# Mutating a minibinder against a PLAT domain-containing protein

The target is a PLAT domain-containing protein from Burkholderiaceae.

Target sequence: MKKEARDLLGDLINGRLSPEEAEAVYDWYMDNLTVDDPPVTDMLGFSKKEWTAYAHGAEFQDVANWRAHGWPDTCFVCGKPIVSDNFGWLAREHEGRMQLKHVMCPKK

Starting binder sequence: SFSKKDKRFLFSLAEELKENPTEEIKRLVVQLLVEVLEENGYSEEIFEKVKKMTIEELIEYIEYLMKQ

Backbone model:
């Protein structure tokens, strides 16, 4: 595999990678990038929001789906709006699918 | 030591504090950090120390945790 910039979530959306292959690509970049390289997030084409979702509990397939079809916009705990461009939410599985909750709303 | 997922999460918290060093963001980060620490077996004494930290102290502490 070459150390080149790419769009990991785009590859998932277009079916060029499976979710398992996307995790393997991510792991390879994490193992092979050095201090002289751009951050892995830039190399793999994540927006800040997309990286935040992955860091906050989502999987690549969830984030790819949200890029392609729209981001969740409500908290599954309180039902009130979440603005996903802002900080203050977590990604958690609820009722069999990945959803968003506010940081301050109670754990499930 | 912290899992890969926890280290990613910790990194994201430190990034947010650096980019948006406000009391609102600090409150959110403190809540999240205490939750990660609790899940990793840290004591209530540590939670109380974290709640009293400044933004700069939180960033330094999170970066310390990531290196463990």
């Amino acid at each position: 595999m070459k150390k080149e910039a790419r769009d990991l979530l785009g590859d998932l959306i277009n079916g060029r990678l499976s979710p398992e292959e996307a995790e393997a690509v991510y792991d390879w970049y994490m193992d092979n990038l050095t201090v002289d390289d751009p951050p892995v997030t830039d190399m793999l084409g994540f927006s800040k929001k997309e990286w935040t979702a992955y860091a906050h509990g989502a999987e690549f397939q969830d984030v790819a789906n949200w890029r392609a079809h729209g981001w969740p916009d409500t908290c599954f705990v309180c039902g009130k709006p979440i603005v996903s461009d802002n900080f203050g939410w977590l990604a958690r599985e609820h009722e069999g699918r990945m959803q968003l909750k506010h940081v301050m709303c109670p754990k499930k | 030591s912290f899992s890969k997922k926890d280290k990613r999460f910790l990194f994201s918290l430190a990034e947010e504090l650096k980019e948006n060093p406000t009391e609102e963001i600090k409150r959110l980060v403190v809540q999240l950090l205490v939750e990660v620490l609790e899940e990793n077996g840290y004591s209530e004494e540590i939670f109380e120390k974290v709640k009293k930290m400044t933004i700069e102290e939180l960033i330094e502490y999170i970066e310390y945790l990531m290196k463990q």

No binding was measured; every structure and outcome here is a computed prediction.

## Design 1

The binder receives serine in place of Leu13, which grazes target Phe87, and glutamine in place of Leu28, which rests against target Phe87, Val103 and Met104. Relative to the starting parent, predicted affinity is raised, and this design becomes the parent.

Binder Gln28 lies against target Gly88, while binder Phe9 and Ser12 lose contact with target His56. The contacts do not readily explain the gain.

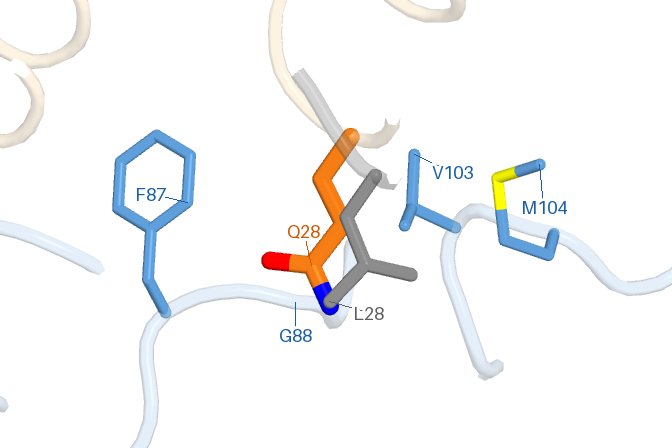
Glutamine in place of Leu28 near target Phe87, Gly88, Val103 and Met104, with the old side chain gray, the new orange and the target blue. In every panel, a dashed line is a polar contact in that particular model; some don't hold up in repeat predictions, and the text doesn't count them.

## Design 2

The mutations are phenylalanine in place of Glu16, which forms a salt bridge with target Lys48 and touches target Phe87, and tyrosine in place of Glu19, which grazes that lysine. The bottom line is far poorer predicted binding, so the parent stays.

Binder Phe16 keeps only the Phe87 contact, and binder Tyr19 finds no lasting partner. Losing the charge pair is the likely cost.

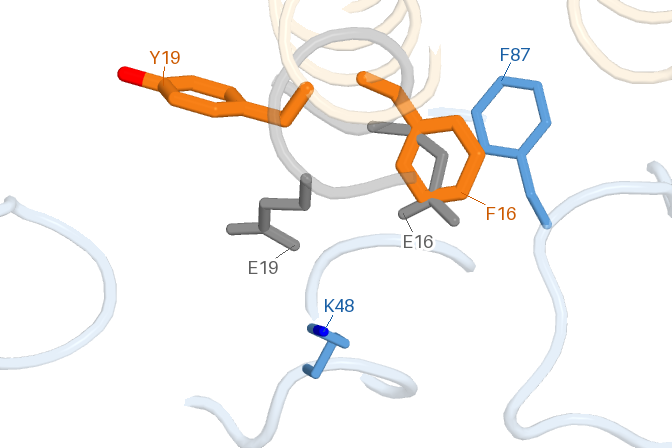
Phenylalanine in place of Glu16 and tyrosine in place of Glu19, near target Lys48 and Phe87.

## Design 3

Aspartate goes in place of both Glu16, the partner of target Lys48, and Glu35, which leans on target Lys107. This variant is predicted to be a weaker binder and is dropped.

Each aspartate forms a salt bridge with its lysine, so charge alone seems insufficient. Glutamate's extra carbon may allow a more comfortable reach.

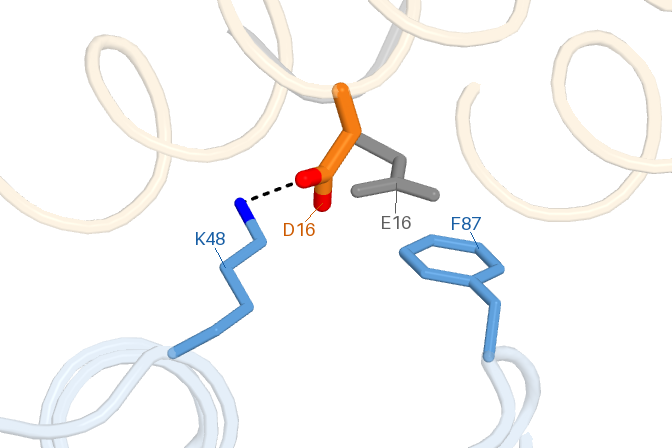
Aspartate in place of Glu16, near target Lys48 and Phe87.

## Design 4

Histidine goes in place of Ser12, which touches target Trp51, and glutamine in place of Glu19, which skims target Lys48. By prediction, the binder may well bind much as before, and the parent is retained.

Binder His12 touches more residues and hydrogen-bonds to target Thr52, while binder Gln19 sits free. Extra contacts need not improve a design.

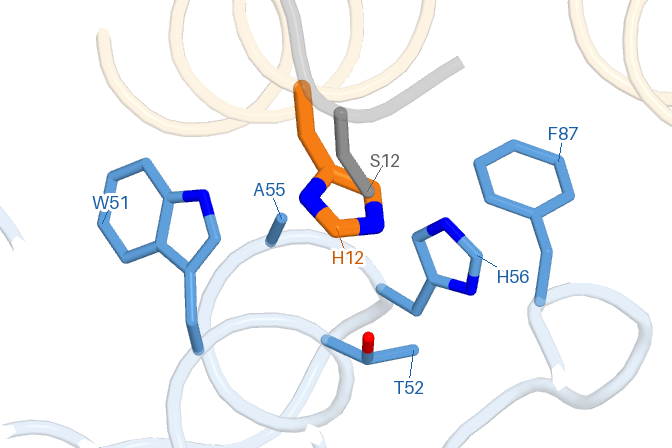
Histidine in place of Ser12, among target Trp51, Thr52, Ala55, His56 and Phe87.

## Design 5

This design has phenylalanine in place of Gln28, which contacts target Gly88, and methionine in place of Gln31, which contacts target Val103 and Met104. As modelled, it plausibly binds worse, and it is set aside.

Both new side chains lie against Val103 and Met104. Adding nonpolar surface to this nonpolar patch is apparently not enough.

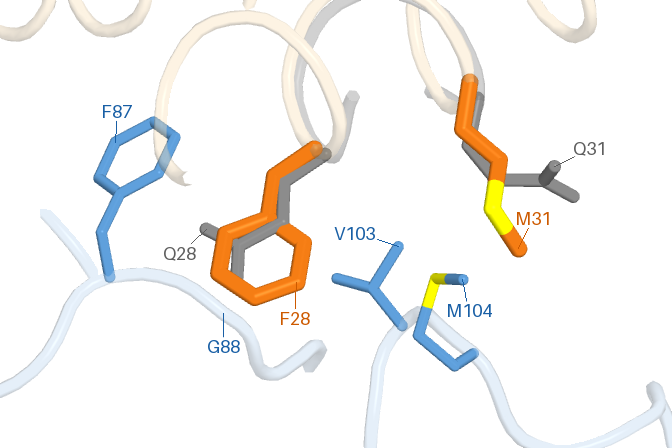
Phenylalanine in place of Gln28 and methionine in place of Gln31, near target Gly88, Val103 and Met104.

## Design 6

Consider phenylalanine in place of both Ile25 and Val29, which press against target Phe87. Predicted affinity is sharply lowered, so the parent stands.

Binder Phe25 keeps that contact, binder Phe29 loses it, and binder Glu16 loses its bridge to target Lys48. The added rings may crowd the region and shift the binder's helices.

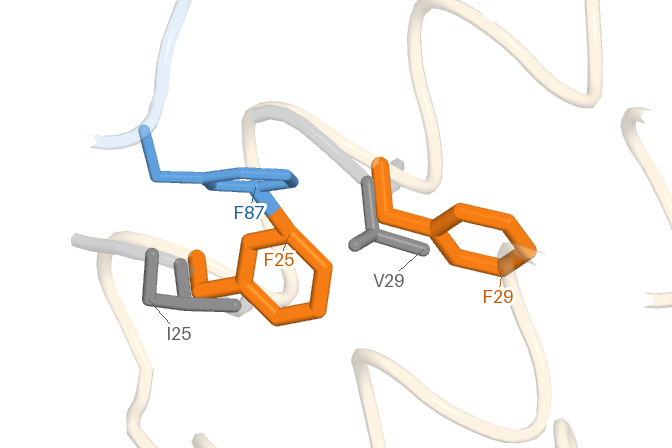
Phenylalanine in place of Ile25 and Val29, beside target Phe87.

## Design 7

Glutamine goes in place of Glu15, which has no stable target contact, and alanine in place of Val29, which touches target Phe87. The upshot is improved predicted binding, making this the parent.

Binder Gln15 hydrogen-bonds to target Trp51, and binder Ala29 only brushes Phe87. Binder Phe9 and Ser12 regain target His56. The new bond, reduced bulk or both may help.

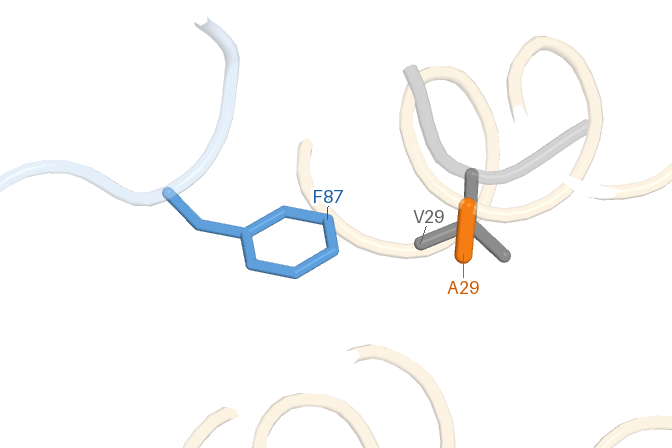
Alanine in place of Val29, beside target Phe87.

## Design 8

Leucine returns in place of Ser13, which grazes target Phe87, with glutamine in place of Glu16, which pairs with target Lys48. This variant is a much weaker binder in the prediction, and the parent stays.

Both new residues contact Phe87, but the salt bridge is gone. Glutamine has glutamate's size without its charge, pointing to electrostatics, although the leucine may contribute.

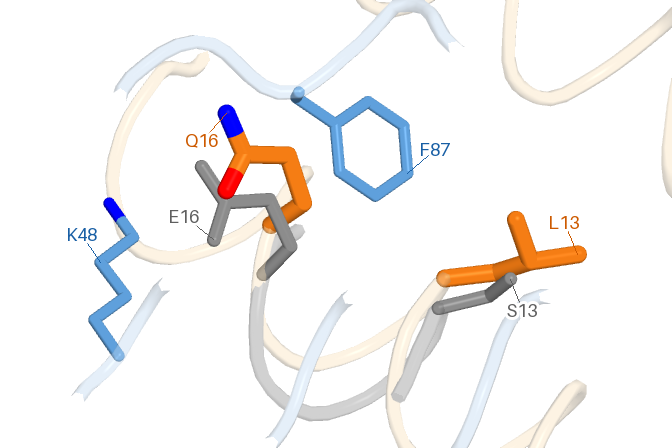
Glutamine in place of Glu16 and leucine in place of Ser13, near target Lys48 and Phe87.

## Design 9

Methionine goes in place of Ser12, which touches target Trp51 and hydrogen-bonds to target His56, and isoleucine in place of Gln28, now against target Phe87, Gly88 and Val103. The binder is expected to bind far less avidly, and neither mutation is kept.

Binder Ile28 keeps the same neighbors, while binder Met12 packs more widely but loses the hydrogen bond. Either site may prefer a polar side chain.

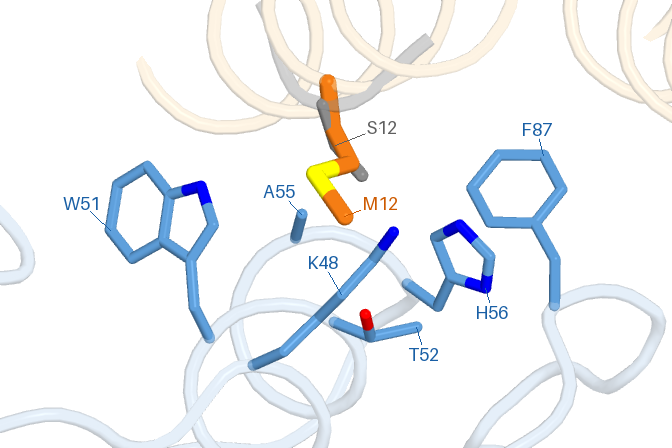
Methionine in place of Ser12, among target Trp51, Thr52, Ala55, His56 and Phe87.

## Design 10

Threonine goes in place of Lys5, which skims target Ala55 and Gly57, and isoleucine in place of Arg8, which contacts target Tyr26 and Ala55 and hydrogen-bonds to target Tyr54. The modelled binder plausibly binds worse and is dropped.

Binder Thr5 disengages. Binder Ile8 still packs, but its side chain cannot hydrogen-bond, and binder Ser12 loses its bond to target His56. These polar losses may explain the decline.

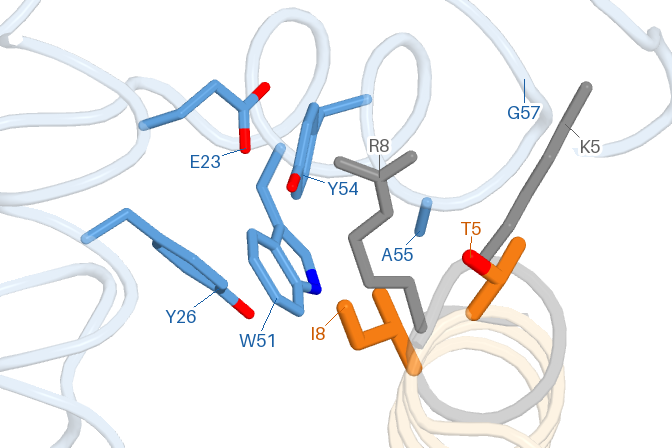
Isoleucine in place of Arg8 and threonine in place of Lys5, near target Tyr26, Tyr54, Ala55 and Gly57.

## Design 11

Consider arginine in place of Lys4, which pairs with target Asp27, and tryptophan in place of Gln31, which rests on target Val103 and Met104. Computed affinity is lowered, leaving the parent unchanged.

Binder Arg4 keeps the salt bridge and binder Trp31 adds a hydrogen bond to the Val103 backbone, but binder Glu35 leaves target Lys107. The bulky ring may disturb its neighbors.

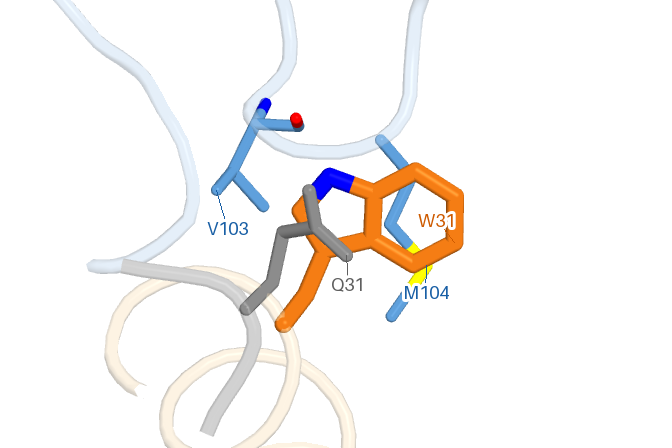
Tryptophan in place of Gln31, beside target Val103 and Met104.

## Design 12

Glutamine goes in place of Arg27, which grazes target Met104, and tyrosine in place of Gln28, which contacts target Phe87, Gly88 and Val103. The result is poorer predicted binding, so the parent remains.

Both new residues rest against Met104, while binder Ser12 loses its bond to target His56. A ring here may unsettle the neighboring helix.

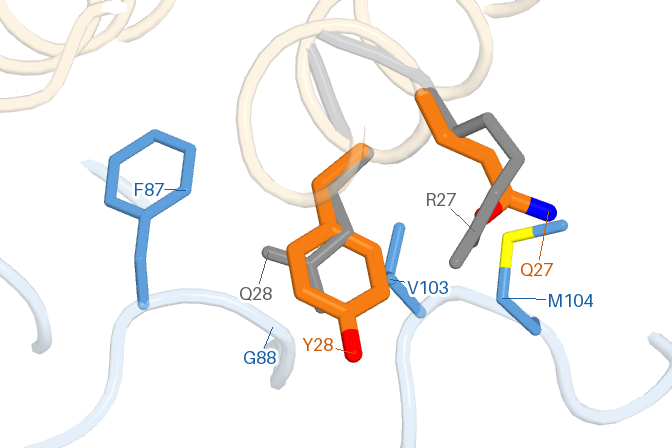
Tyrosine in place of Gln28 and glutamine in place of Arg27, near target Phe87, Gly88, Val103 and Met104.

## Design 13

Threonine goes in place of Phe9, which lies against target Ala55, His56 and Leu90, and glutamate in place of Gln31, on target Val103 and Met104. This variant is predicted to be a stronger binder and becomes the parent.

Binder Thr9, Lys5 and Arg8 now hydrogen-bond to the backbone of target Ala55, Gly57 and Tyr54, respectively. Binder Glu31 packs as glutamine did. The smaller threonine may let the first helix settle closer, though neither mutation is tested alone.

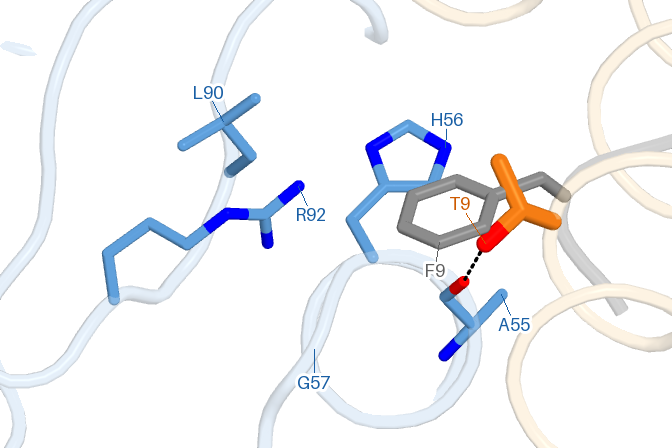
Threonine in place of Phe9, near target Ala55, His56, Gly57 and Leu90.

## Design 14

Asparagine goes in place of Glu39 and serine in place of Glu48; neither glutamate consistently touches the target. The binder is expected to bind about as before, and the parent is kept.

Neither replacement engages the target, which probably explains the indifference.

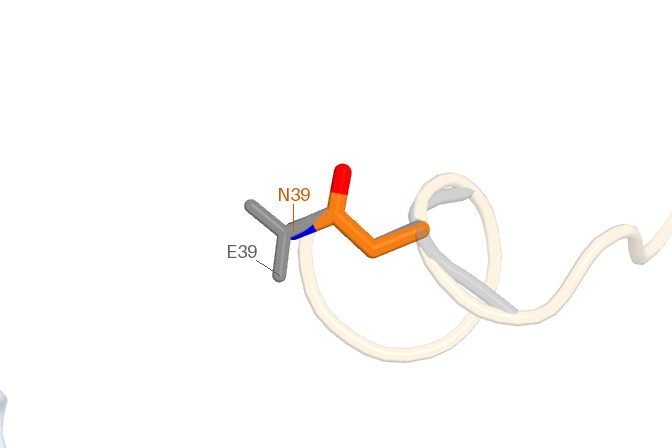
Asparagine in place of Glu39, with no target residue close enough to draw.

## Design 15

Asparagine goes in place of Phe11, which covers target Met30 and Trp51, and serine in place of Gln28, now touching target Phe87, Gly88 and Met104. In the prediction, the binder plausibly binds worse, so both mutations are discarded.

Binder Asn11 loses contact, and binder Ser28 reaches only Phe87. Reduced packing at either site is a likely cause.

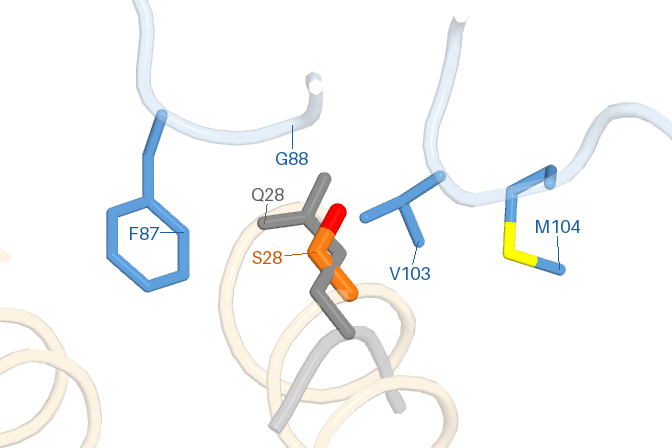
Serine in place of Gln28, near target Phe87, Gly88, Val103 and Met104.

## Design 16

Consider proline in place of Ser12, which hydrogen-bonds to target His56, and arginine in place of Glu38, which pairs with target Lys107. Predicted affinity is lowered, and the parent stands.

Both interactions vanish, with binder Pro12 touching target Thr52 and Ala55 instead. Proline may strain the helix, and the lysine may repel arginine.

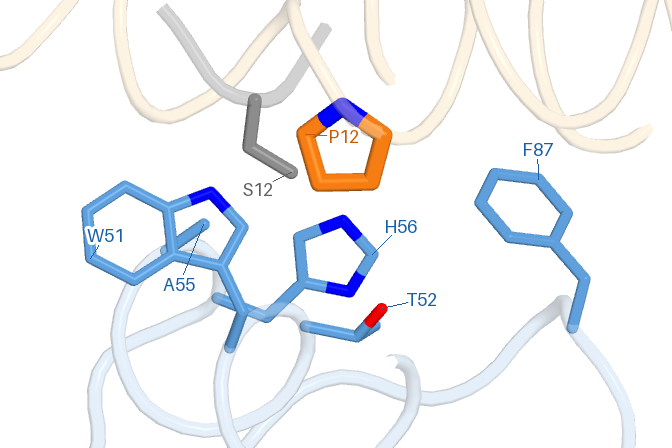
Proline in place of Ser12, near target Trp51, Thr52, Ala55 and His56.

## Design 17

Arginine goes in place of Lys5, which bonds to target Gly57 and Glu59, and leucine in place of Glu31, on target Val103 and Met104. On balance, predicted binding is essentially unaffected, and the parent stays.

Binder Arg5 preserves the Glu59 salt bridge, and binder Leu31 preserves the packing. A charge at binder position 31 therefore seems dispensable.

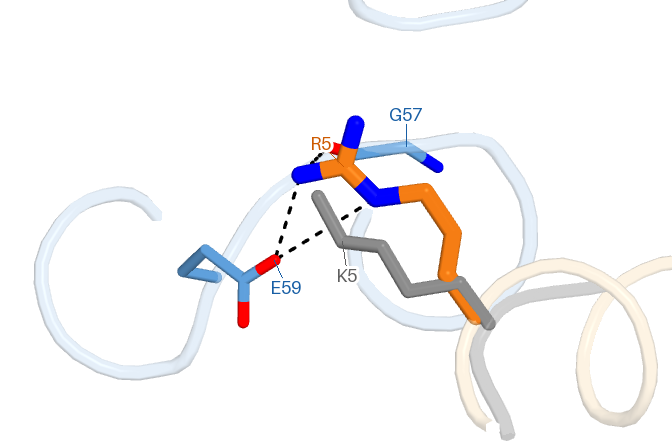
Arginine in place of Lys5, near target Gly57 and Glu59.

## Design 18

Tyrosine goes in place of Ser13, which brushes target Phe87, and valine in place of Glu16, the partner of target Lys48. This variant is computed to be a far weaker binder and is dropped.

Binder Tyr13 reaches target His56, Phe87 and Val103, but binder Val16 cannot form the salt bridge. Added packing apparently fails to compensate and may itself cause crowding.

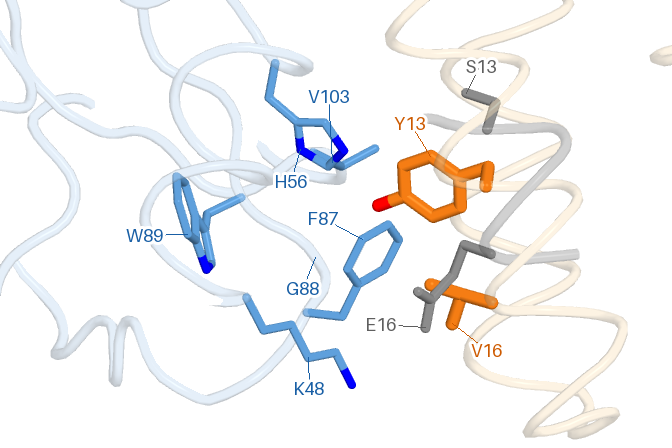
Tyrosine in place of Ser13 and valine in place of Glu16, near target Lys48, His56, Phe87 and Val103.

## What the target wants from a binder

Design 13 is the best overall, with far better predicted binding than the start. It carries Thr9, Ser13, Gln15, Gln28, Ala29 and Glu31.

Final binder sequence: SFSKKDKRTLFSSAQELKENPTEEIKRQAVELLVEVLEENGYSEEIFEKVKKMTIEELIEYIEYLMKQ

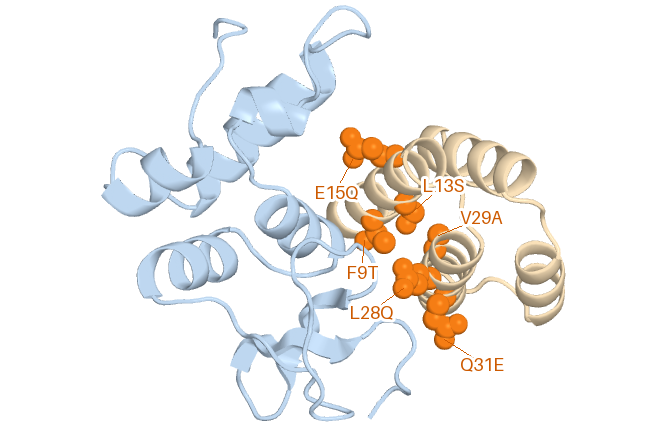
The final complex, with the target pale blue, the binder pale orange and side chains that differ from the start as orange spheres.

Because the mutations come in pairs, preferences at single positions are inferences. On the binder's first helix, the predictions most consistently favor Glu16: every design that loses its bridge to target Lys48 fares far worse. They also favor positive residues at 4 and 5 facing target Asp27 and Glu59, and arginine at 8 against target Glu23, Tyr26 and Tyr54. Small hydrogen-bonding residues suit 9 and 12, though histidine is tolerated at 12, and phenylalanine suits 11, against target Met30 and Trp51.

Around target Phe87, the predictions favor small binder residues at 13 and 29 and glutamine at 28, with binder Ile25 and Leu32 supplying nonpolar packing. Further along the second helix, position 31 accepts glutamate or leucine, and glutamates at 35 and 38 meet target Arg92 and Lys107.

The predictions argue against neutralizing or shortening binder Glu16, placing proline or methionine at 12, and adding aromatic bulk at 13, 25, 28, 29 or 31, even where it creates more contacts.